# Side-chain substitutions in a minibinder against a Leptospira DUF1285 protein

The target is a DUF1285 domain-containing protein from Leptospira, and the sequence used here may represent just one domain.

Target sequence: MEPQSPHSPSPRKFNSEIFVDSEDRWIFRGNRIDQKEVLTYFRQSLREDELGIFIDNRFGEFAENGYLELEGYPIHLVACRESEDTLVFLSESETTYSLKELYFALDKDGCLFAKTPHHKKLKFRPDRNCLSDLSAFLEETKDGTMICFRGEKIAIRETGESPKVPLPPEFSAVPSQGD

The site spans strands, loops and a helix. It offers the aromatic rings of target Phe14, Phe28, Tyr41, Phe42 and Phe59, along with aliphatic side chains such as Ile33 and Val38 and polar ones such as Arg29, Gln35 and Asn57.

Starting binder sequence: GAEREFKKFLKELFKKGLGKEEVKKRIIERAIELMAKYLVSLIVVFILYFQAKRAAKENGWSEKEIDEFMKILLKKMLKMFYKLKAEAEKKEKQ

The predicted pose of the binder on its target:
């Protein structure tokens, strides 16, 4: 184990051994994580970089990136409501997003997803309640489905995108229990 | 680190032939001690949590006993985690 210098500029990278499966369940070493407070904290801590998706752990000068593997969507949007001048979406990380902060599209299976414009990998799934709320603002046009709010129209395009994000190559296999 | 020390601790603890209530008490105390010693992430909290669950299962505790204990353990560990995080944030302000 390498000693950590207090002057090191880089966070320590490790395999969190957390897996988000195709049904969006969070799994740690074969055990489902279903404690809401824990999941909210993990979801608030999710970041991406060129290597993948990780839980950002920082306490003072201590920094670690705990990478995870995604087969599904780690965060759901759970509600959509009108604000005075926009639609507001509530996420499972308890963060809210305005309509202008989100890019909406259909994944490779035809399911709606959202992401912020600067994210390449981290994506949200609108859940059933959010989709129900959002449906009041959907219109079918000759060019496809649009989100329409106060004269603003946003196209929802089919893409080949998927929620899948592999572990960084250096963690492609976990040979043993977490020693 | 915390994972290695806790695994070793659990292995030795269950060899002692103590009653279950004493075992539960010592597991909680040691987990909290290690969290303070290593200033752990919530990921490491879960590592310790699942190590304790595995140890209890391997030592014959029923699923009901395990479920009840693990709720108590996690509650206490999360309380300590947020305390430690708040303390670390205050020191950064100074």
């Amino acid at each position: 184990m390498e000693p950590q210098s207090p002057h090191s500029p880089s966070p320590r990278k490790f395999n969190s051994e957390i897996f988000v499966d195709s049904e969006d369940r969070w799994i740690f070493r074969g055990n489902r994580i279903d404690q809401k407070e824990v999941l909210t904290y993990f979801r608030q801590s999710l970041r991406e970089d060129e290597l993948g998706i990780f839980i950002d752990n920082r306490f003072g000068e201590f920094a670690e990136n705990g990478y995870l593997e995604l087969e599904g969507y780690p965060i759901h949007l759970v509600a959509c409501r009108e604000s005075e001048d926009t639609l507001v979406f509530l996420s499972e990380s308890e963060t809210t997003y305005s309509l202008k902060e989100l890019y909406f599209a259909l994944d490779k299976d035809g399911c709606l997803f959202a992401k912020t414009p600067h994210h390449k990998k981290l994506k949200f799934r609108p859940d059933r309640n959010c989709l129900s709320d959002l449906s009041a603002f959907l219109e079918e046009t000759k060019d496809g489905t649009m989100i329409c709010f106060r004269g603003e129209k946003i196209a929802i395009r089919e893409t080949g995108e998927s929620p899948k994000v592999p572990l960084p190559p250096e963690f492609s296999a976990v040979p043993s229990q977490g020693d | 680190g915390a994972e290695r020390e806790f695994k070793k601790f659990l292995k030795e603890l269950f060899k002692k032939g103590l009653g279950k209530e004493e075992v539960k008490k010592r597991i909680i105390e040691r987990a909290i001690e290690l969290m303070a010693k290593y200033l752990v992430s919530l990921i490491v909290v879960f590592i310790l949590y699942f190590q304790a669950k595995r140890a209890a299962k391997e030592n014959g505790w029923s699923e009901k006993e395990i479920d009840e204990f693990m709720k108590i353990l996690l509650k206490k560990m999360l309380k300590m985690f947020y305390k430690l995080k708040a303390e670390a944030e205050k020191k950064e302000k100074q």

This 94-residue minibinder meets the target mainly through its third and fourth helices. Each trial makes a substitution in the template, meaning the best design so far, and is judged against it. All structures and binding outcomes here are computer predictions, not measurements.

## Trial 1

What is the effect of tyrosine in place of Ser41, in a binder loop?

Prediction: The substitution is expected to be harmless, and the template stays as it is. Serine touches target Asn57, while tyrosine also reaches target Phe62 and Glu64, and binder Ile43 gains contact with target Phe28. Added contact alone evidently need not improve a design.

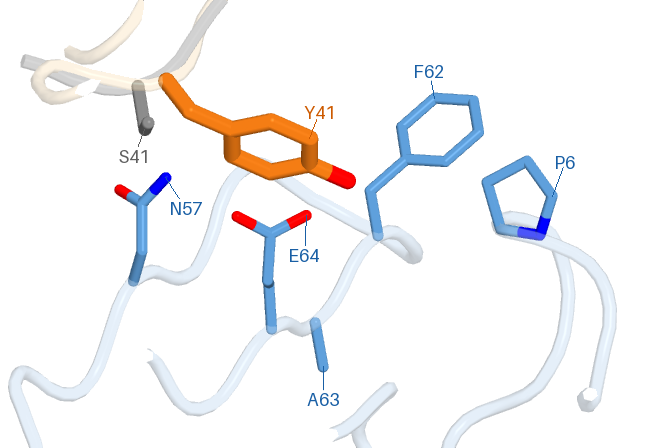
Tyrosine (orange) in place of binder Ser41 (gray), with target residues including Asn57, Phe62 and Glu64 in blue. Dashes in these pictures mark polar contacts in a single prediction; the text counts only contacts that most of the models share.

## Trial 2

How does arginine fare in place of Tyr82, on the binder's fourth helix?

Prediction: The calculation shows no real preference, so Tyr82 stays. The tyrosine only grazes target Glu37 and Tyr41, whereas arginine lies against that target tyrosine and hydrogen-bonds to it. The cost of ordering a flexible side chain may offset the new bond.

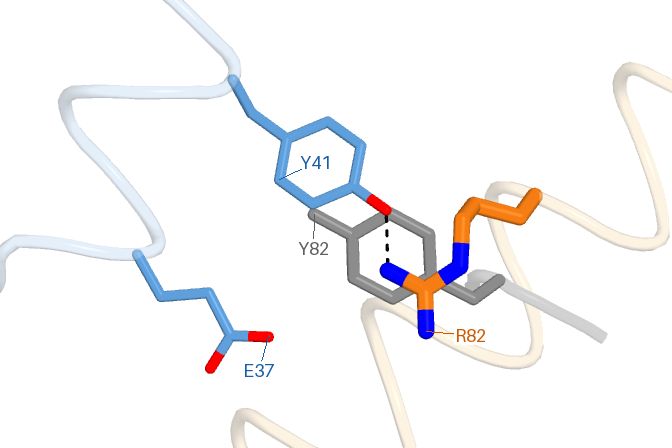
Arginine in place of binder Tyr82, beside target Glu37 and Tyr41.

## Trial 3

What follows from serine in place of Phe81, on the same binder helix?

Prediction: Serine is predicted to weaken binding and is set aside. The phenylalanine rests against the rings of target Tyr41 and Phe59. The variant cannot be placed reliably on the target, so its contacts are unknown, but a small polar group seems a poor replacement in this aromatic cluster.

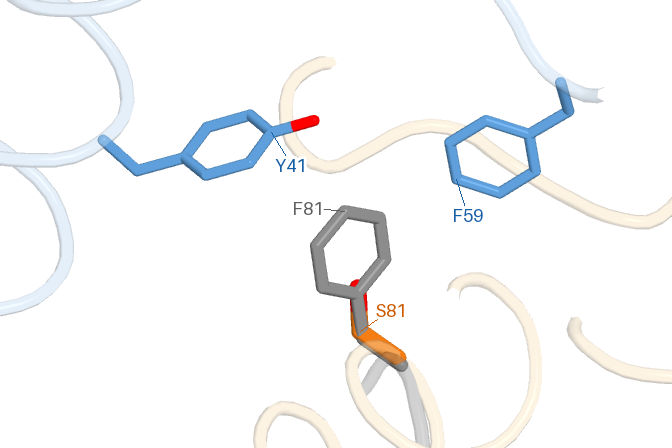
Serine in place of binder Phe81, overlaid on the template's pose, with target Tyr41 and Phe59.

## Trial 4

What about tyrosine in place of binder Phe81?

Prediction: This is a predicted loss, and Phe81 remains. Tyrosine keeps a ring that could meet target Tyr41 and Phe59, but adds a hydroxyl that may be costly to bury. The variant's position on the target is too uncertain to confirm this.

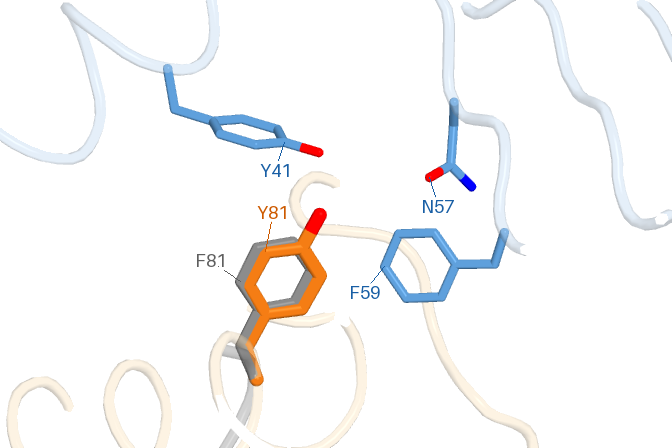
Tyrosine in place of binder Phe81, overlaid on the template's pose, with target Tyr41, Asn57 and Phe59.

## Trial 5

What does alanine do in place of Ile47, on the binder's third helix?

Prediction: It brings a large predicted gain, and Ala47 enters the template. Both side chains contact target Phe28, so a change of partners cannot explain the result. Possibly the branched isoleucine crowds that ring, while a methyl group lets the helix settle against it. Alanine also tends to stabilize helices.

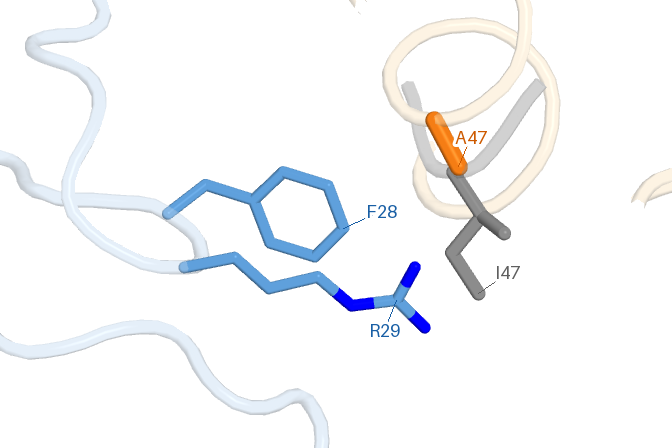
Alanine in place of binder Ile47, near target Phe28 and Arg29.

## Trial 6

How does the design respond to glutamine in place of Glu92, late in the binder's fourth helix?

Prediction: Modelled binding is about the same, and the template keeps Glu92. Glutamate just brushes target Gly60. Glutamine contacts target Gly60 and Glu61 and hydrogen-bonds to the glycine's backbone, but that bond may be worth little more than the bonds to water it replaces.

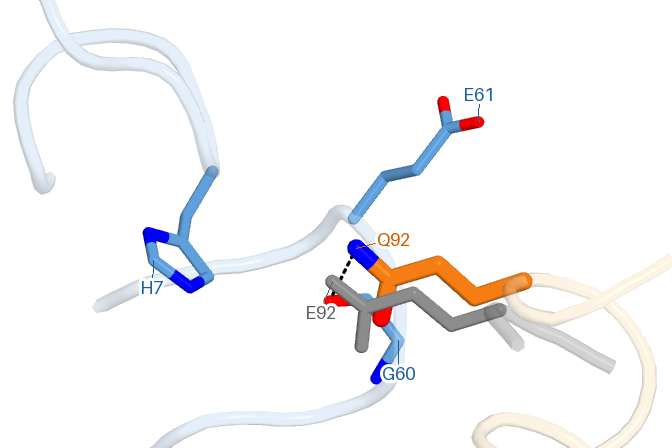
Glutamine in place of binder Glu92, with target His7, Gly60 and Glu61.

## Trial 7

What comes of methionine in place of Gln94, the binder's C-terminal residue?

Prediction: It is predicted to be harmless but is not carried forward. Neither side chain holds a lasting contact with the target, so the added hydrophobic group presumably has nothing to bury itself against.

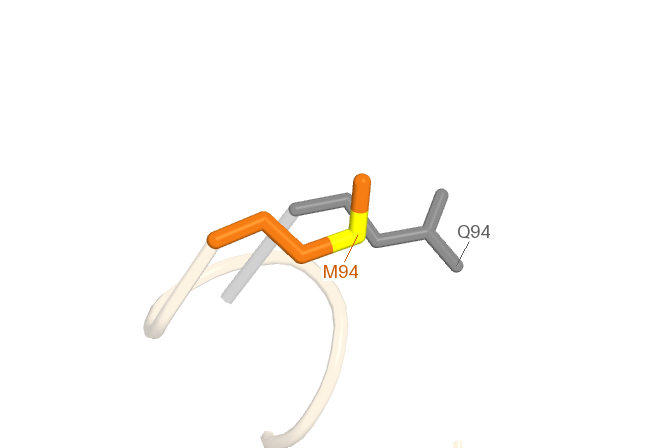
Methionine in place of binder Gln94, with no target residue near enough to show.

## Trial 8

What is expected of phenylalanine in place of binder Ala47?

Prediction: It is strongly disfavored by the calculation, and Ala47 stays. Alanine touches target Phe28, while the ring reaches both target Phe28 and Arg29. Binder Phe46 also picks up target Phe28. Since alanine outranks both isoleucine and phenylalanine, the likely explanation is a lack of room, despite the extra contacts.

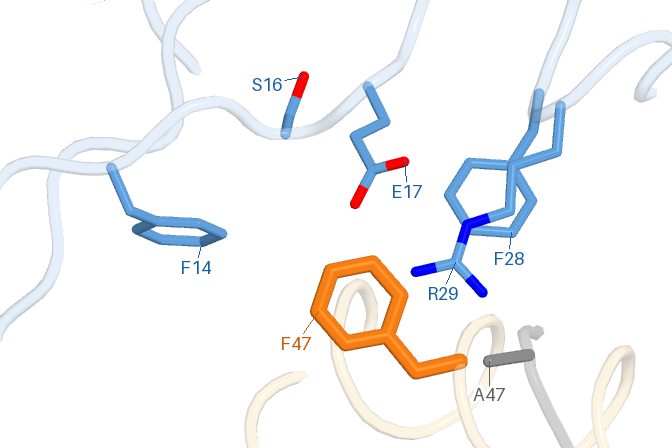
Phenylalanine in place of binder Ala47, with target Phe14, Ser16, Phe28 and Arg29.

## Trial 9

How does tyrosine fare in place of Ile43, on the binder's third helix?

Prediction: It is expected to hurt badly, so Ile43 is retained. Isoleucine sits in a largely nonpolar pocket formed by target Phe14, Ser16, Phe28 and Phe42. No dependable arrangement emerges for the variant, though a long, rigid side chain with a polar tip plausibly fails to fit there.

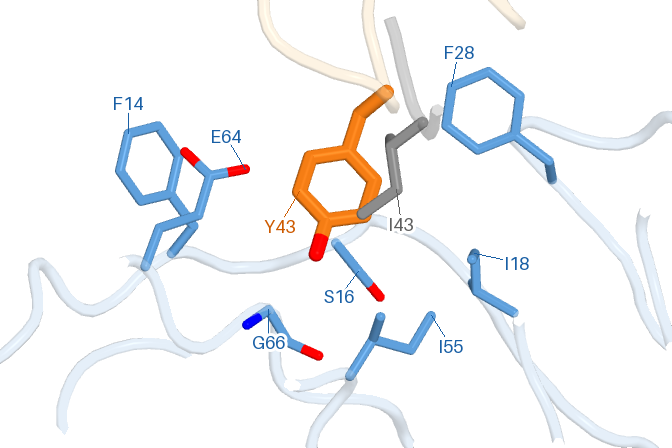
Tyrosine in place of binder Ile43, among target residues including Phe14, Ser16, Phe28 and Ile55.

## Trial 10

What happens with histidine in place of Lys93, at the end of the binder's fourth helix?

Prediction: Neither gain nor loss is predicted, and the template is unchanged. Lysine has no consistent partner on the target, and histidine only skims target Glu2. This position probably lies too far toward the edge to contribute much.

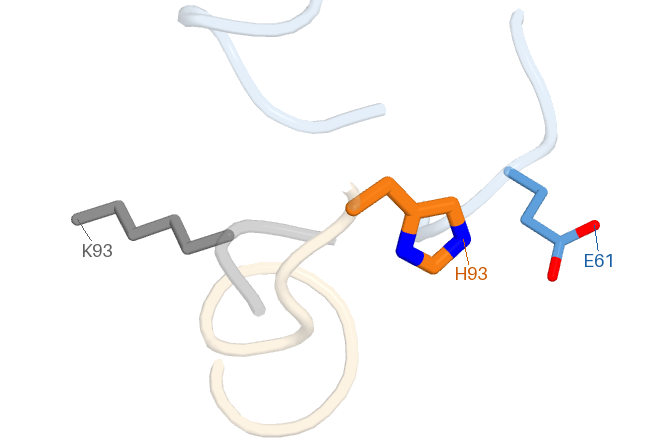
Histidine in place of binder Lys93, with the template overlaid on the variant's pose and target Glu61 shown.

## Trial 11

What is the effect of valine in place of Leu74, on the binder's fourth helix?

Prediction: Valine is predicted to weaken binding greatly, and Leu74 stays. Leucine lies against target Gln35 and Val38, but valine keeps only a glancing contact with the glutamine. The binder also shifts: its Phe46 trades target Gln35 for Phe28, and its Lys85 loses a hydrogen bond to the backbone of target Arg58. Leucine's longer reach may help seat the whole helix.

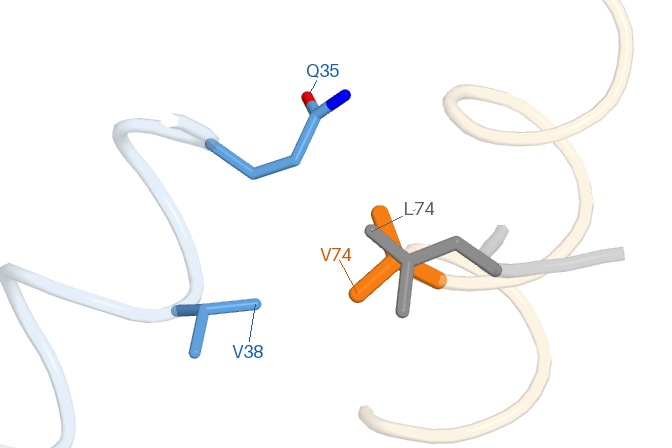
Valine in place of binder Leu74, opposite target Gln35 and Val38.

## Trial 12

With Ala47 now in the template, what does tyrosine do in place of binder Phe81?

Prediction: The result is a large predicted loss, so Phe81 is kept. Phenylalanine contacts target Tyr41 and Phe59. Tyrosine retains only the latter and hydrogen-bonds to target Asn57. Elsewhere, target Phe42 exchanges binder Ile43 for Phe46, and binder Leu78 loses target Val38. The new bond apparently cannot repay the disturbed packing, and tyrosine is disfavored here on both templates.

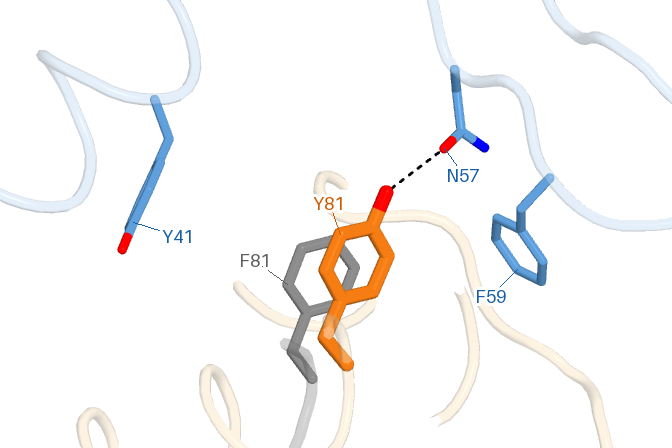
Tyrosine in place of binder Phe81, with target Tyr41, Asn57 and Phe59.

## Trial 13

What follows from tyrosine in place of Phe46, on the binder's third helix?

Prediction: The substitution is predicted to be helpful, and Tyr46 joins Ala47 in the template. The ring keeps its contacts with target Ile33, Gln35 and Val38, adds target Phe28, and now hydrogen-bonds to the glutamine. Binder Phe50 loses target Phe28, and binder Leu78 loses target Val38. Unlike at position 81, the hydroxyl finds a partner while the ring keeps its own neighbors, which may explain the net benefit.

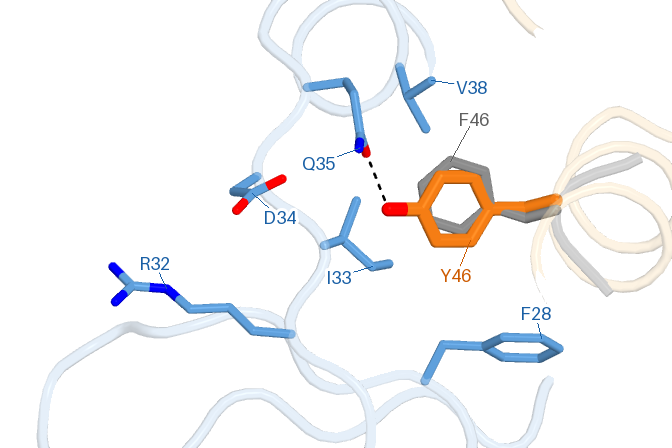
Tyrosine in place of binder Phe46, with target Phe28, Ile33, Gln35 and Val38.

## Trial 14

How does isoleucine fare in place of Leu42, early in the binder's third helix?

Prediction: It is predicted to be harmful and is not adopted. Leucine meets target Val38, Tyr41 and Phe42. Isoleucine keeps the aromatic partners but misses the valine, and binder Leu78 loses target Glu37. Branching next to the backbone may fit poorly against this target helix.

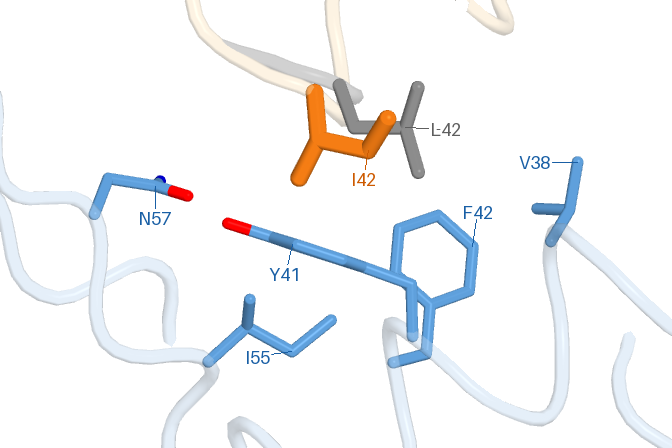
Isoleucine in place of binder Leu42, with target Val38, Tyr41 and Phe42.

## Trial 15

What comes of arginine in place of binder Glu92?

Prediction: The charge reversal is expected to be harmless, and Glu92 remains. Both side chains rest against target Gly60, which suggests that charge matters little at this spot.

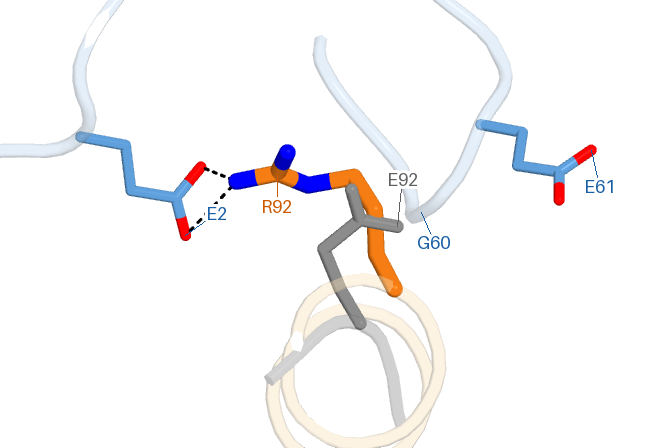
Arginine in place of binder Glu92, with target Glu2, Gly60 and Glu61.

## Trial 16

What happens with methionine in place of binder Leu42?

Prediction: Methionine is predicted to strengthen binding, and Met42 enters the template. Like isoleucine, it keeps target Tyr41 and Phe42 without leucine's contact to target Val38, so the partners alone do not explain their opposite outcomes. An unbranched, flexible chain may adapt better to the target's rings than either branched one.

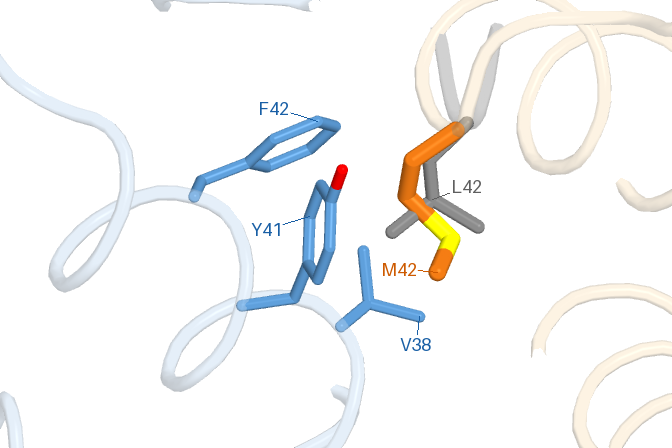
Methionine in place of binder Leu42, with target Val38, Tyr41 and Phe42.

## Trial 17

What does alanine do in place of binder Glu92?

Prediction: It is neither favored nor disfavored by the calculation, and the template stands. Alanine touches target Gly60 just as glutamate does, and binder Met42 gains contact with target Val38. A long side chain seems unnecessary here.

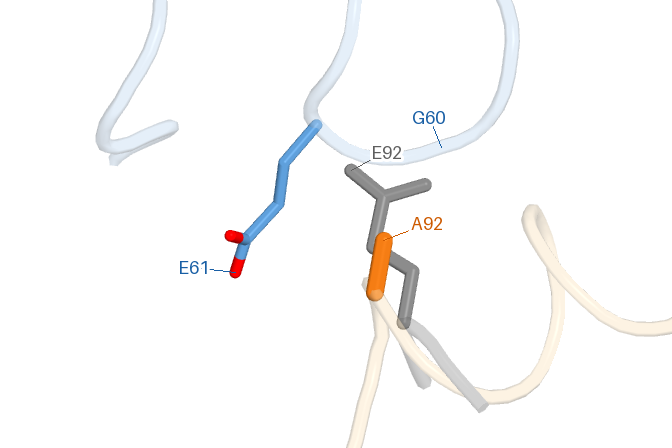
Alanine in place of binder Glu92, beside target Gly60 and Glu61.

## What this target wants from a binder

The best design overall comes from trial 16 and carries Met42, Tyr46 and Ala47. Its interface is modelled with confidence, and it is predicted to bind far better than the starting design.

Final binder sequence: GAEREFKKFLKELFKKGLGKEEVKKRIIERAIELMAKYLVSMIVVYALYFQAKRAAKENGWSEKEIDEFMKILLKKMLKMFYKLKAEAEKKEKQ

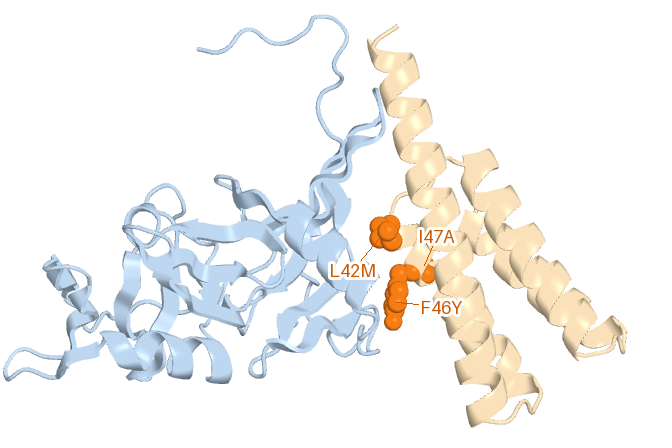
The final complex, with the target in pale blue, the binder in pale orange and the side chains that differ from the start as orange spheres.

The predictions favor a mostly hydrophobic interface with closely matched shapes. On the binder's third helix, they prefer flexible methionine at 42 against target Tyr41 and Phe42, isoleucine at 43 in the phenylalanine-lined pocket, tyrosine at 46 bonded to target Gln35, and small alanine at 47 opposite target Phe28. On the fourth helix, they prefer leucine at 74, reaching target Gln35 and Val38, and phenylalanine at 81, against target Tyr41 and Phe59.

They disfavor isoleucine at binder position 42, tyrosine at 43, bulk at 47, the shorter valine at 74, and serine or tyrosine at 81. The substitutions tried at 41, 82 and 92 to 94 make little predicted difference, even when they add a hydrogen bond. Overall, the predictions favor getting side-chain size and shape to suit the central patch over adding contacts around it.